Side-chain replacements in a minibinder against chitooligosaccharide deacetylase

The target is chitooligosaccharide deacetylase from Enterobacter sp.

Target sequence: MDKLLIVNADDFGLSKGQNYGIVEACRHGVVASTTAMVNGEAVEHAAALSRELPGLGVGMHFVLTLGMPLSPMPGLTRSGQLGKWIWQMAEQGTLPLDEIARELDCQFNRFVDLFGREPTHIDSHHHVHMIPAIFPLVAQFAARKGVAMRVDRQVQASHDLTLSRAPTTQGYSSDFYGDEISETLFLQVLDASAARGEQSFEMMAHPAFVDNTVRKSAYCWSRLAELDVLTSPSLKYAIAERGYRLGSFLDL

Starting binder sequence: SRLRELFRSGSEDAAREAVERARRFKRDNRSSGAQKPIIMEIAKLGRETGNDDLVEKLLDVFFDQ

Structure prediction before any mutation:
């Protein structure tokens, strides 16, 4: 019985270069899962590309840190923009949870409008859904919608967060990230999951071509390095040799 | 290679020639597998030269029809 590996490419819809990187990683690589930013500049482009990729599971990448919200969020925006001040507000206990719940519903509805179907799963940009005050909202929402979700099990355990019935993998890692992207790093993260006895595992990834938008991101050239690793024939062979099948959250 | 020279030039004329060469390449090499090496070379040349605008134009050729 094969173990399930979900390689999820985050940030679908951020830019054309991000979108093309995800398409390439799906067609010629190990990516079968992605999450779309419904307020991203290139999300309509992403939706069009996804129609030609039936093997790519598309979930929703909930956004509270970038761009404009879809609903009024006076408690979380400055000059109409979302930003990273959410972290300070989380620490201070001042998050506008009613605004966040409404925005989650609005982004979900926008996703359905763009992609013509419900998302396979929910995660979030900058992991905002794992913020302890926000997590119950997202977990309960995913359960009500009957969709899966990403859970960072280390964060879930350290904050005693209560899981809902929304499907999730047994393991997750964000360690395939940073300045030292390599096939070796990928396989080390995967082998650690196997050592924990996890039969389903999500690997976070951000494969992209670098365009003007990605150039402005703090995480820029490593996205191209990820694309190179994730399209490597030797990686695909090594994953299969370890007894994994590649899939999406629909395979849970 | 000629593509490297065109990336380094940065002119509008060089960009037009690169796009035309990519269109010809795609027409003559219809499988996505045959196109992968040039697509990855485009990405590497973009990094070497900083010519992100040309990267996007060339990727449009291979991915958007």
């Amino acid at each position: 019985m094969d173990k399930l590996l979900i390689v999820n490419a985050d940030d679908f819809g951020l830019s054309k270069g991000q979108n093309y990187g995800i398409v390439e990683a799906c067609r010629h690589g190990v990516v079968a899962s992605t999450t779309a930013m419904v307020n991203g500049e290139a999300v309509e482009h992403a939706a069009a590309l996804s129609r030609e990729l039936p093997g790519l599971g598309v979930g929703m990448h909930f956004v509270l840190t970038l761009g404009m919200p879809l609903s009024p969020m006076p408690g979380l925006t400055r000059s109409g923009q979302l930003g990273k001040w959410i972290w300070q507000m989380a620490e201070q206990g001042t998050l506008p949870l009613d605004e966040i719940a409404r925005e989650l519903d609005c982004q979900f509805n926008r996703f359905v409008d763009l992609f013509g179907r419900e998302p396979t799963h929910i995660d979030s940009h900058h992991h905002v859904h794992m913020i302890p005050a926000i997590f119950p909202l997202v977990a309960q929402f995913a359960a009500r919608k009957g969709v899966a979700m990403r859970v960072d099990r280390q964060v879930q355990a350290s904050h005693d967060l209560t899981l809902s019935r929304a499907p999730t993998t047994q393991g997750y890692s964000s360690d395939f990230y940073g300045d030292e992207i390599s096939e070796t790093l990928f396989l080390q993260v995967l082998d650690a999951s196997a050592a924990r006895g996890e039969q389903s595992f999500e690997m976070m990834a951000h494969p992209a071509f670098v365009d003007n938008t990605v150039r402005k991101s703090a995480y820029c050239w490593s996205r191209l390095a990820e694309l190179d690793v994730l399209t490597s024939p030797s990686l695909k062979y090594a994953i299969a040799e370890r007894g994994y099948r590649l899939g999406s959250f629909l395979d849970l | 290679s000629r593509l490297r020279e065109l990336f380094r030039s940065g002119s509008e004329d060089a960009a037009r020639e690169a796009v035309e060469r990519a269109r010809r390449f795609k027409r003559d090499n219809r499988s996505s597998g045959a196109q992968k090496p040039i697509i990855m070379e485009i990405a590497k040349l973009g990094r070497e030269t900083g010519n992100d605008d040309l990267v996007e134009k060339l990727l449009d050729v291979f991915f958007d029809q």

Every structure here is computed, and every verdict on binding is drawn from those models, with nothing measured.

1. Is predicted binding better after R47F/L59F, or not? It is far worse. In the starting binder, Arg47 lies against target Trp221, and Leu59 against target Tyr20 and Phe209. With two phenylalanines the binder cannot be placed reliably, and neither replacement can be blamed alone. The starting sequence remains the working design.

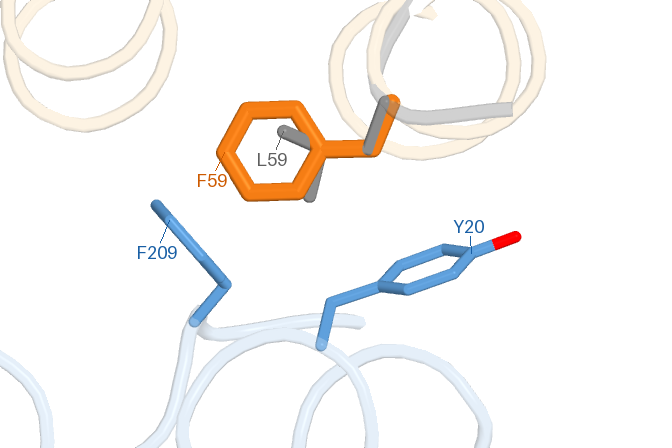
L59F, with the variant overlaid on the earlier pose, showing the old side chain in gray, the new one in orange, and target Tyr20 and Phe209 in blue. Throughout, dashed lines are the polar contacts of just the one model drawn; a bond that most other predictions lack is treated as absent in the text.

2. Is R47A/D60Y positive, negative or null for modelled affinity? Strongly negative, most likely. The binder gives up the long side chain that meets target Trp221, and the carboxylate that pairs with target Lys16 and hydrogen-bonds to Tyr20. No trustworthy complex emerges to show which change matters, and both are dropped.

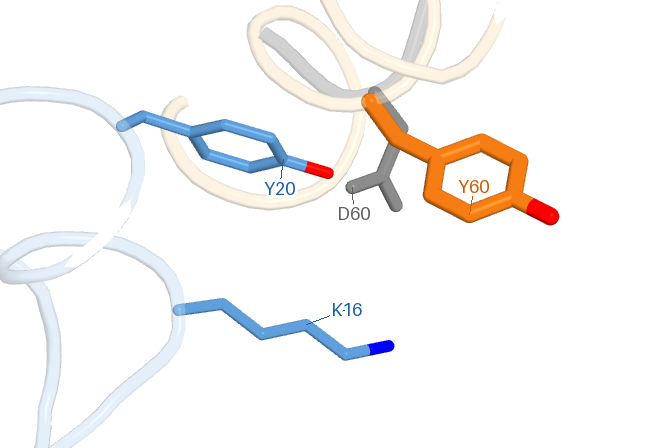
D60Y beside target Lys16 and Tyr20.

3. Is computed binding lower or higher after E56Q? Higher. Binder Glu56 forms a salt bridge with target Lys16 but sits near the negative Asp211. Neutral glutamine still rests against Lys16, so relief from repulsion may outweigh the lost bridge in this setting. Binder Gln65 also loses its hydrogen bond to target Glu52. E56Q enters the working design.

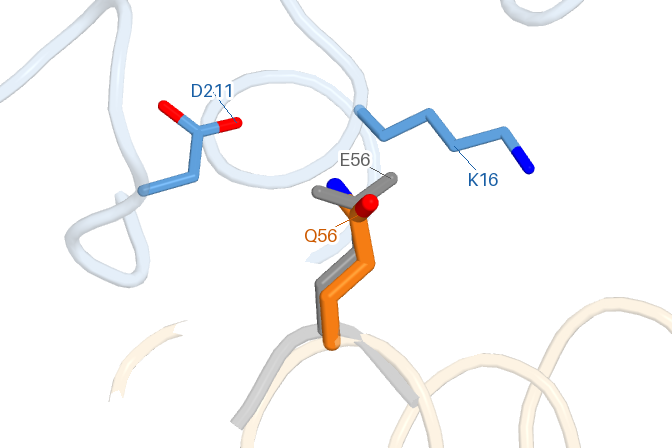
E56Q with target Lys16 and Asp211.

4. Is predicted binding diminished in the K36R variant? No, it is enhanced. Lys36, in binder helix 3, touches target His28 and hydrogen-bonds to the Thr231 backbone. Arginine packs against both, hydrogen-bonds to Thr231 and adds a salt bridge to target Glu24. Its broad guanidinium group probably helps by serving several partners at once. K36R is kept.

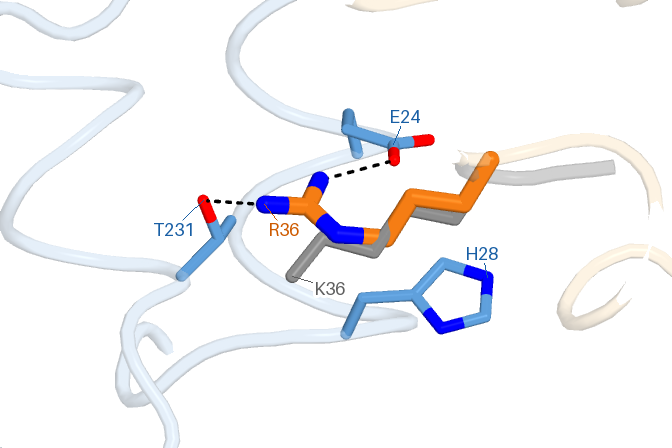
K36R among target Glu24, His28 and Thr231.

5. If the G46F variant were made, would it be expected to lose grip? Yes, its grip is predicted to loosen greatly. Binder Gly46 only grazes target Arg215, whereas phenylalanine contacts Val210, Asp211 and Arg215. Binder Asp52 gains contact with target Asn212 but loses its salt bridge to Arg215, suggesting that the ring crowds this patch. Glycine stays.

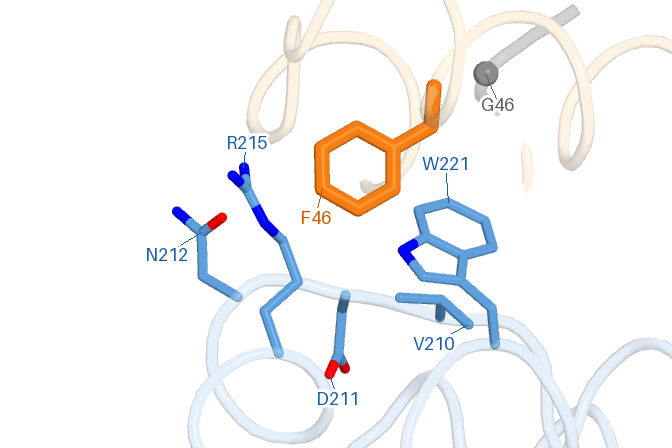
G46F near target Val210, Asp211, Asn212, Arg215 and Trp221.

6. Is the F63I variant expected to bind less well than the working design? Yes, weaker binding is predicted. Phe63, in binder helix 4, nestles among target Tyr20, Val23, Glu24 and Phe209. Isoleucine gains a backbone hydrogen bond to target Arg27 but loses Glu24, and binder Met40 leaves Phe209. The smaller, branched side chain probably fills the site less well, so Phe63 remains.

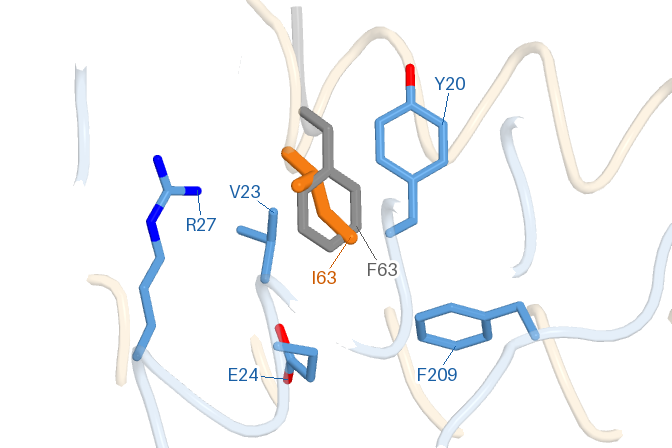
F63I with target Tyr20, Val23, Glu24, Arg27 and Phe209.

7. Is modelled binding better after F63Y, or not? Not better; it is about unchanged. Tyrosine preserves the ring's contacts with target Tyr20, Val23 and Phe209, and hydrogen-bonds to Glu24. That bond may only repay the cost of taking the hydroxyl out of water. The working design keeps phenylalanine.

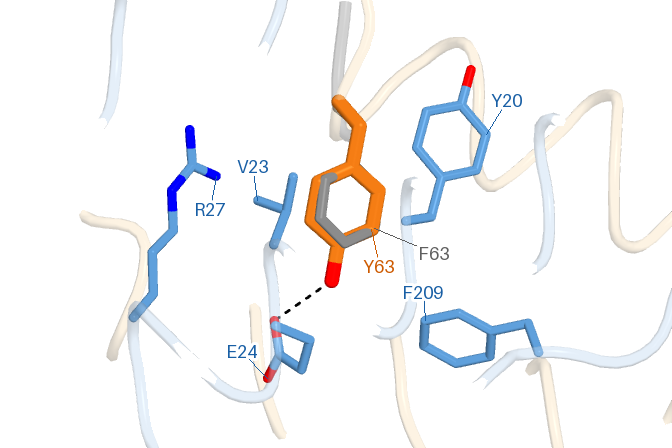
F63Y with target Tyr20, Val23, Glu24, Arg27 and Phe209.

8. Does Q56E/D60E rate as positive, negative or null for predicted affinity? Positive, most likely. Binder Glu56 returns near the like charge of target Asp211, but now hydrogen-bonds to the backbone and side chain of Asn212 instead of touching Lys16. Binder Glu60 maintains the Lys16 salt bridge without the hydrogen bond to target Tyr20. The two glutamates may fit better as a pair, though their contributions cannot be separated. Both are adopted, undoing E56Q.

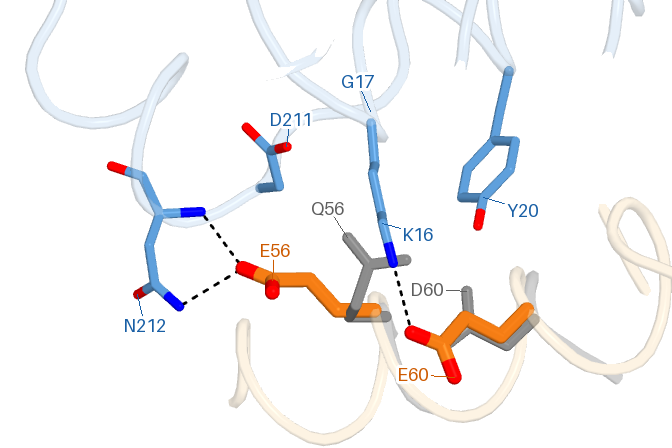
Q56E/D60E with target Lys16, Gly17, Tyr20, Asp211 and Asn212.

9. Is predicted binding lower or higher after D52L? Higher. Binder Asp52 has a salt bridge to target Arg215 but also lies against Asp211. Leucine packs along Asp211, Asn212 and Arg215. Removing an acid from beside another acid, while covering more surface, plausibly outweighs the lost bridge. D52L is carried forward.

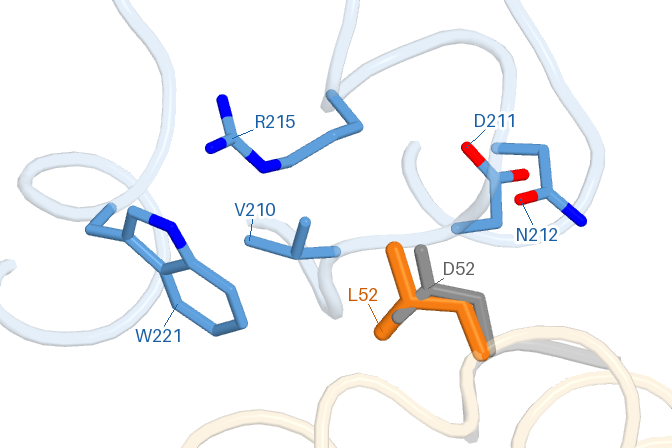
D52L near target Val210, Asp211, Asn212, Arg215 and Trp221.

10. Is computed binding diminished in the E60L variant? No, it is essentially undiminished. The binder loses its salt bridge to target Lys16, and leucine scarcely reaches target Tyr20. The bridge therefore seems to contribute little on balance. With nothing gained, Glu60 stays.

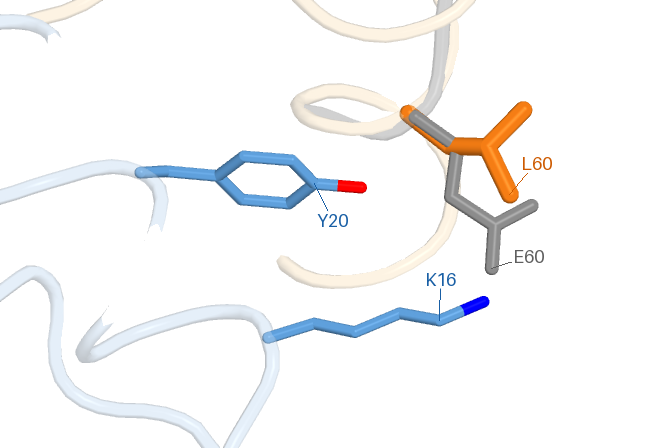
E60L beside target Lys16 and Tyr20.

11. Would the S32T variant be expected to lose grip? No, its modelled grip stays about the same. At binder position 32, either hydroxyl side chain hydrogen-bonds to target His28. Threonine also touches target Arg27, to no evident benefit, and serine is retained.

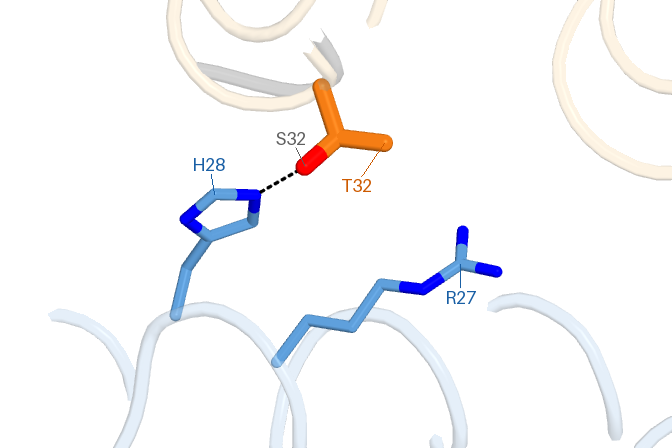
S32T beside target Arg27 and His28.

12. Is weaker binding expected from the R47W variant? No, comparable binding is predicted. Tryptophan lies against target Trp221 as arginine does, and binder Leu52 now reaches that ring too. Arginine's long side chain apparently covers it well enough, and it remains in the working design.

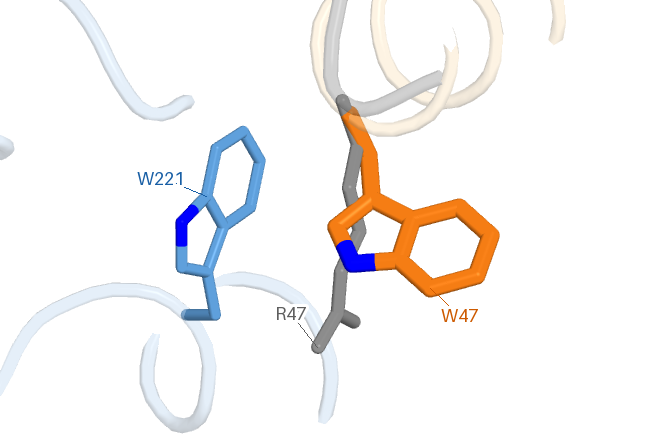
R47W with target Trp221.

13. Is predicted binding better after M40R, or not? Not better; it is much the same. Binder residue 40 trades nonpolar contact with target Phe209 for a salt bridge to Asp228, while binder Arg36 stops packing against target Thr231. The gain and losses may cancel. Met40 stays.

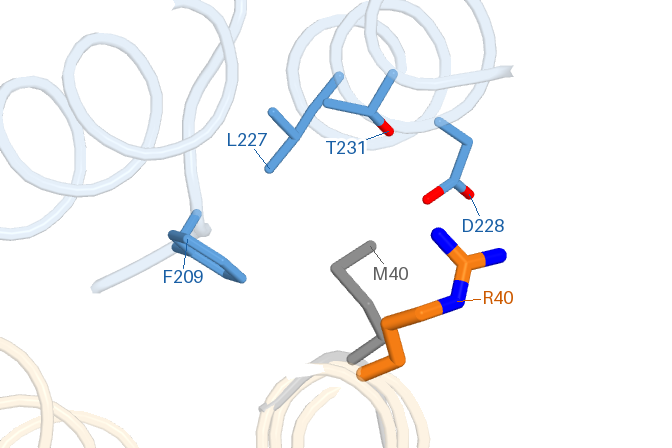
M40R among target Phe209, Leu227, Asp228 and Thr231.

14. Is S32T/R47Q positive, negative or null for computed affinity? Null, most likely. Threonine preserves the hydrogen bond to target His28, and glutamine the contact with target Trp221. Since S32T alone is neutral, binder position 47 appears not to need a charge. Neither replacement is kept.

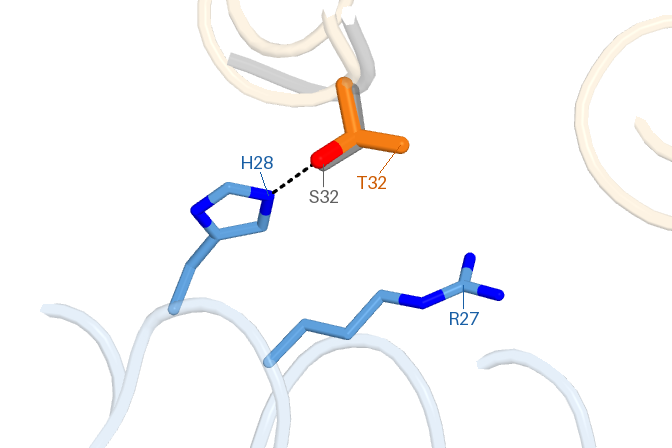
S32T with target Arg27 and His28.

15. Is modelled binding lower or higher after L59V? Lower. Valine still touches target Tyr20 and Phe209, but other contacts shift. Binder Leu52 gains target Trp221, and Glu60 a hydrogen bond to Tyr20. Meanwhile binder Ser32 loses its bond to His28, Arg36 its packing against Thr231, and Met40 its contact with Phe209. The shorter side chain may make the binder settle less favorably, so leucine remains.

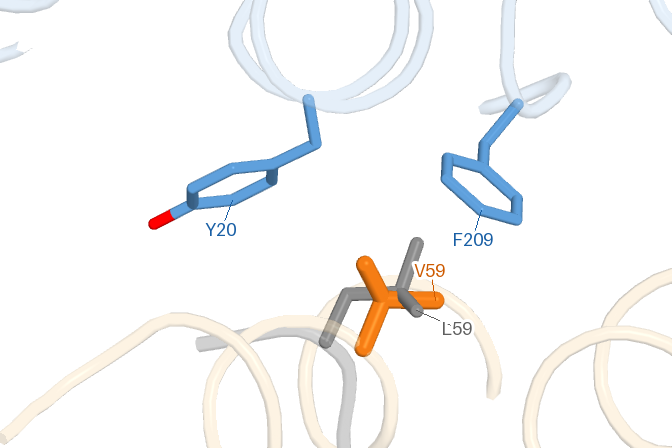
L59V beside target Tyr20 and Phe209.

16. Is predicted binding diminished in the L52D/F63G variant? Yes, severely, and no dependable bound arrangement is found. The pair removes the leucine covering target Asp211, Asn212 and Arg215, and the ring seated among target Tyr20, Val23, Glu24 and Phe209. Earlier variants suggest that both losses hurt, but their shares are unknown. Both replacements are discarded.

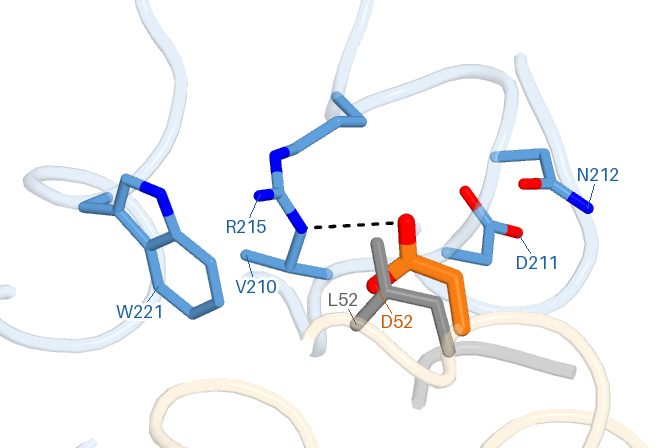
L52D near target Val210, Asp211, Asn212, Arg215 and Trp221.

17. If the L59G variant were made, would it be expected to lose grip? Yes, its predicted grip loosens. Leucine contacts target Tyr20 and Phe209, whereas glycine merely brushes Tyr20. Binder Val55 reaches Phe209 as Met40 leaves it, and binder Leu52 gains target Val210. These shifts apparently cannot make up for the missing side chain, and glycine may also weaken the helix. Leu59 stays.

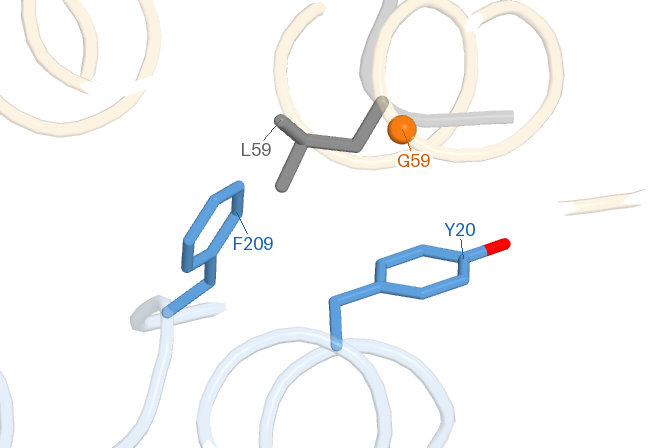
L59G beside target Tyr20 and Phe209.

The best design overall is variant 9, which carries K36R/D52L/D60E and is predicted to bind far better than the start, with a confidently modelled interface.

Final binder sequence: SRLRELFRSGSEDAAREAVERARRFKRDNRSSGAQRPIIMEIAKLGRETGNLDLVEKLLEVFFDQ

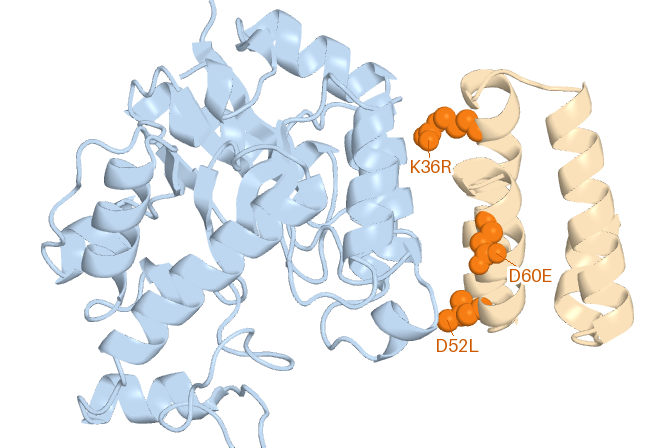
The final complex, with the target in pale blue, the binder in pale orange and the side chains changed by K36R/D52L/D60E as orange spheres.

The predictions favor a nonpolar core over target Tyr20 and Phe209, made by leucine at binder position 59 and an aromatic ring, phenylalanine or tyrosine, at 63. Binder Ile39, Met40 and Ala43 complete the cover of Phe209. Around this core, they favor arginine at 36 to span target Glu24, His28 and Thr231, and leucine over aspartate at 52 beside target Asp211. Glutamates at 56 and 60 do well together, facing target Asn212 and Lys16, although the charge at 60 appears dispensable.

The models tolerate threonine at binder position 32, arginine at 40, and tryptophan or glutamine at 47, but the added contacts bring no clear gain. They disfavor a bulky ring at 46, smaller side chains at 59 or 63, and the pairs R47F/L59F and R47A/D60Y.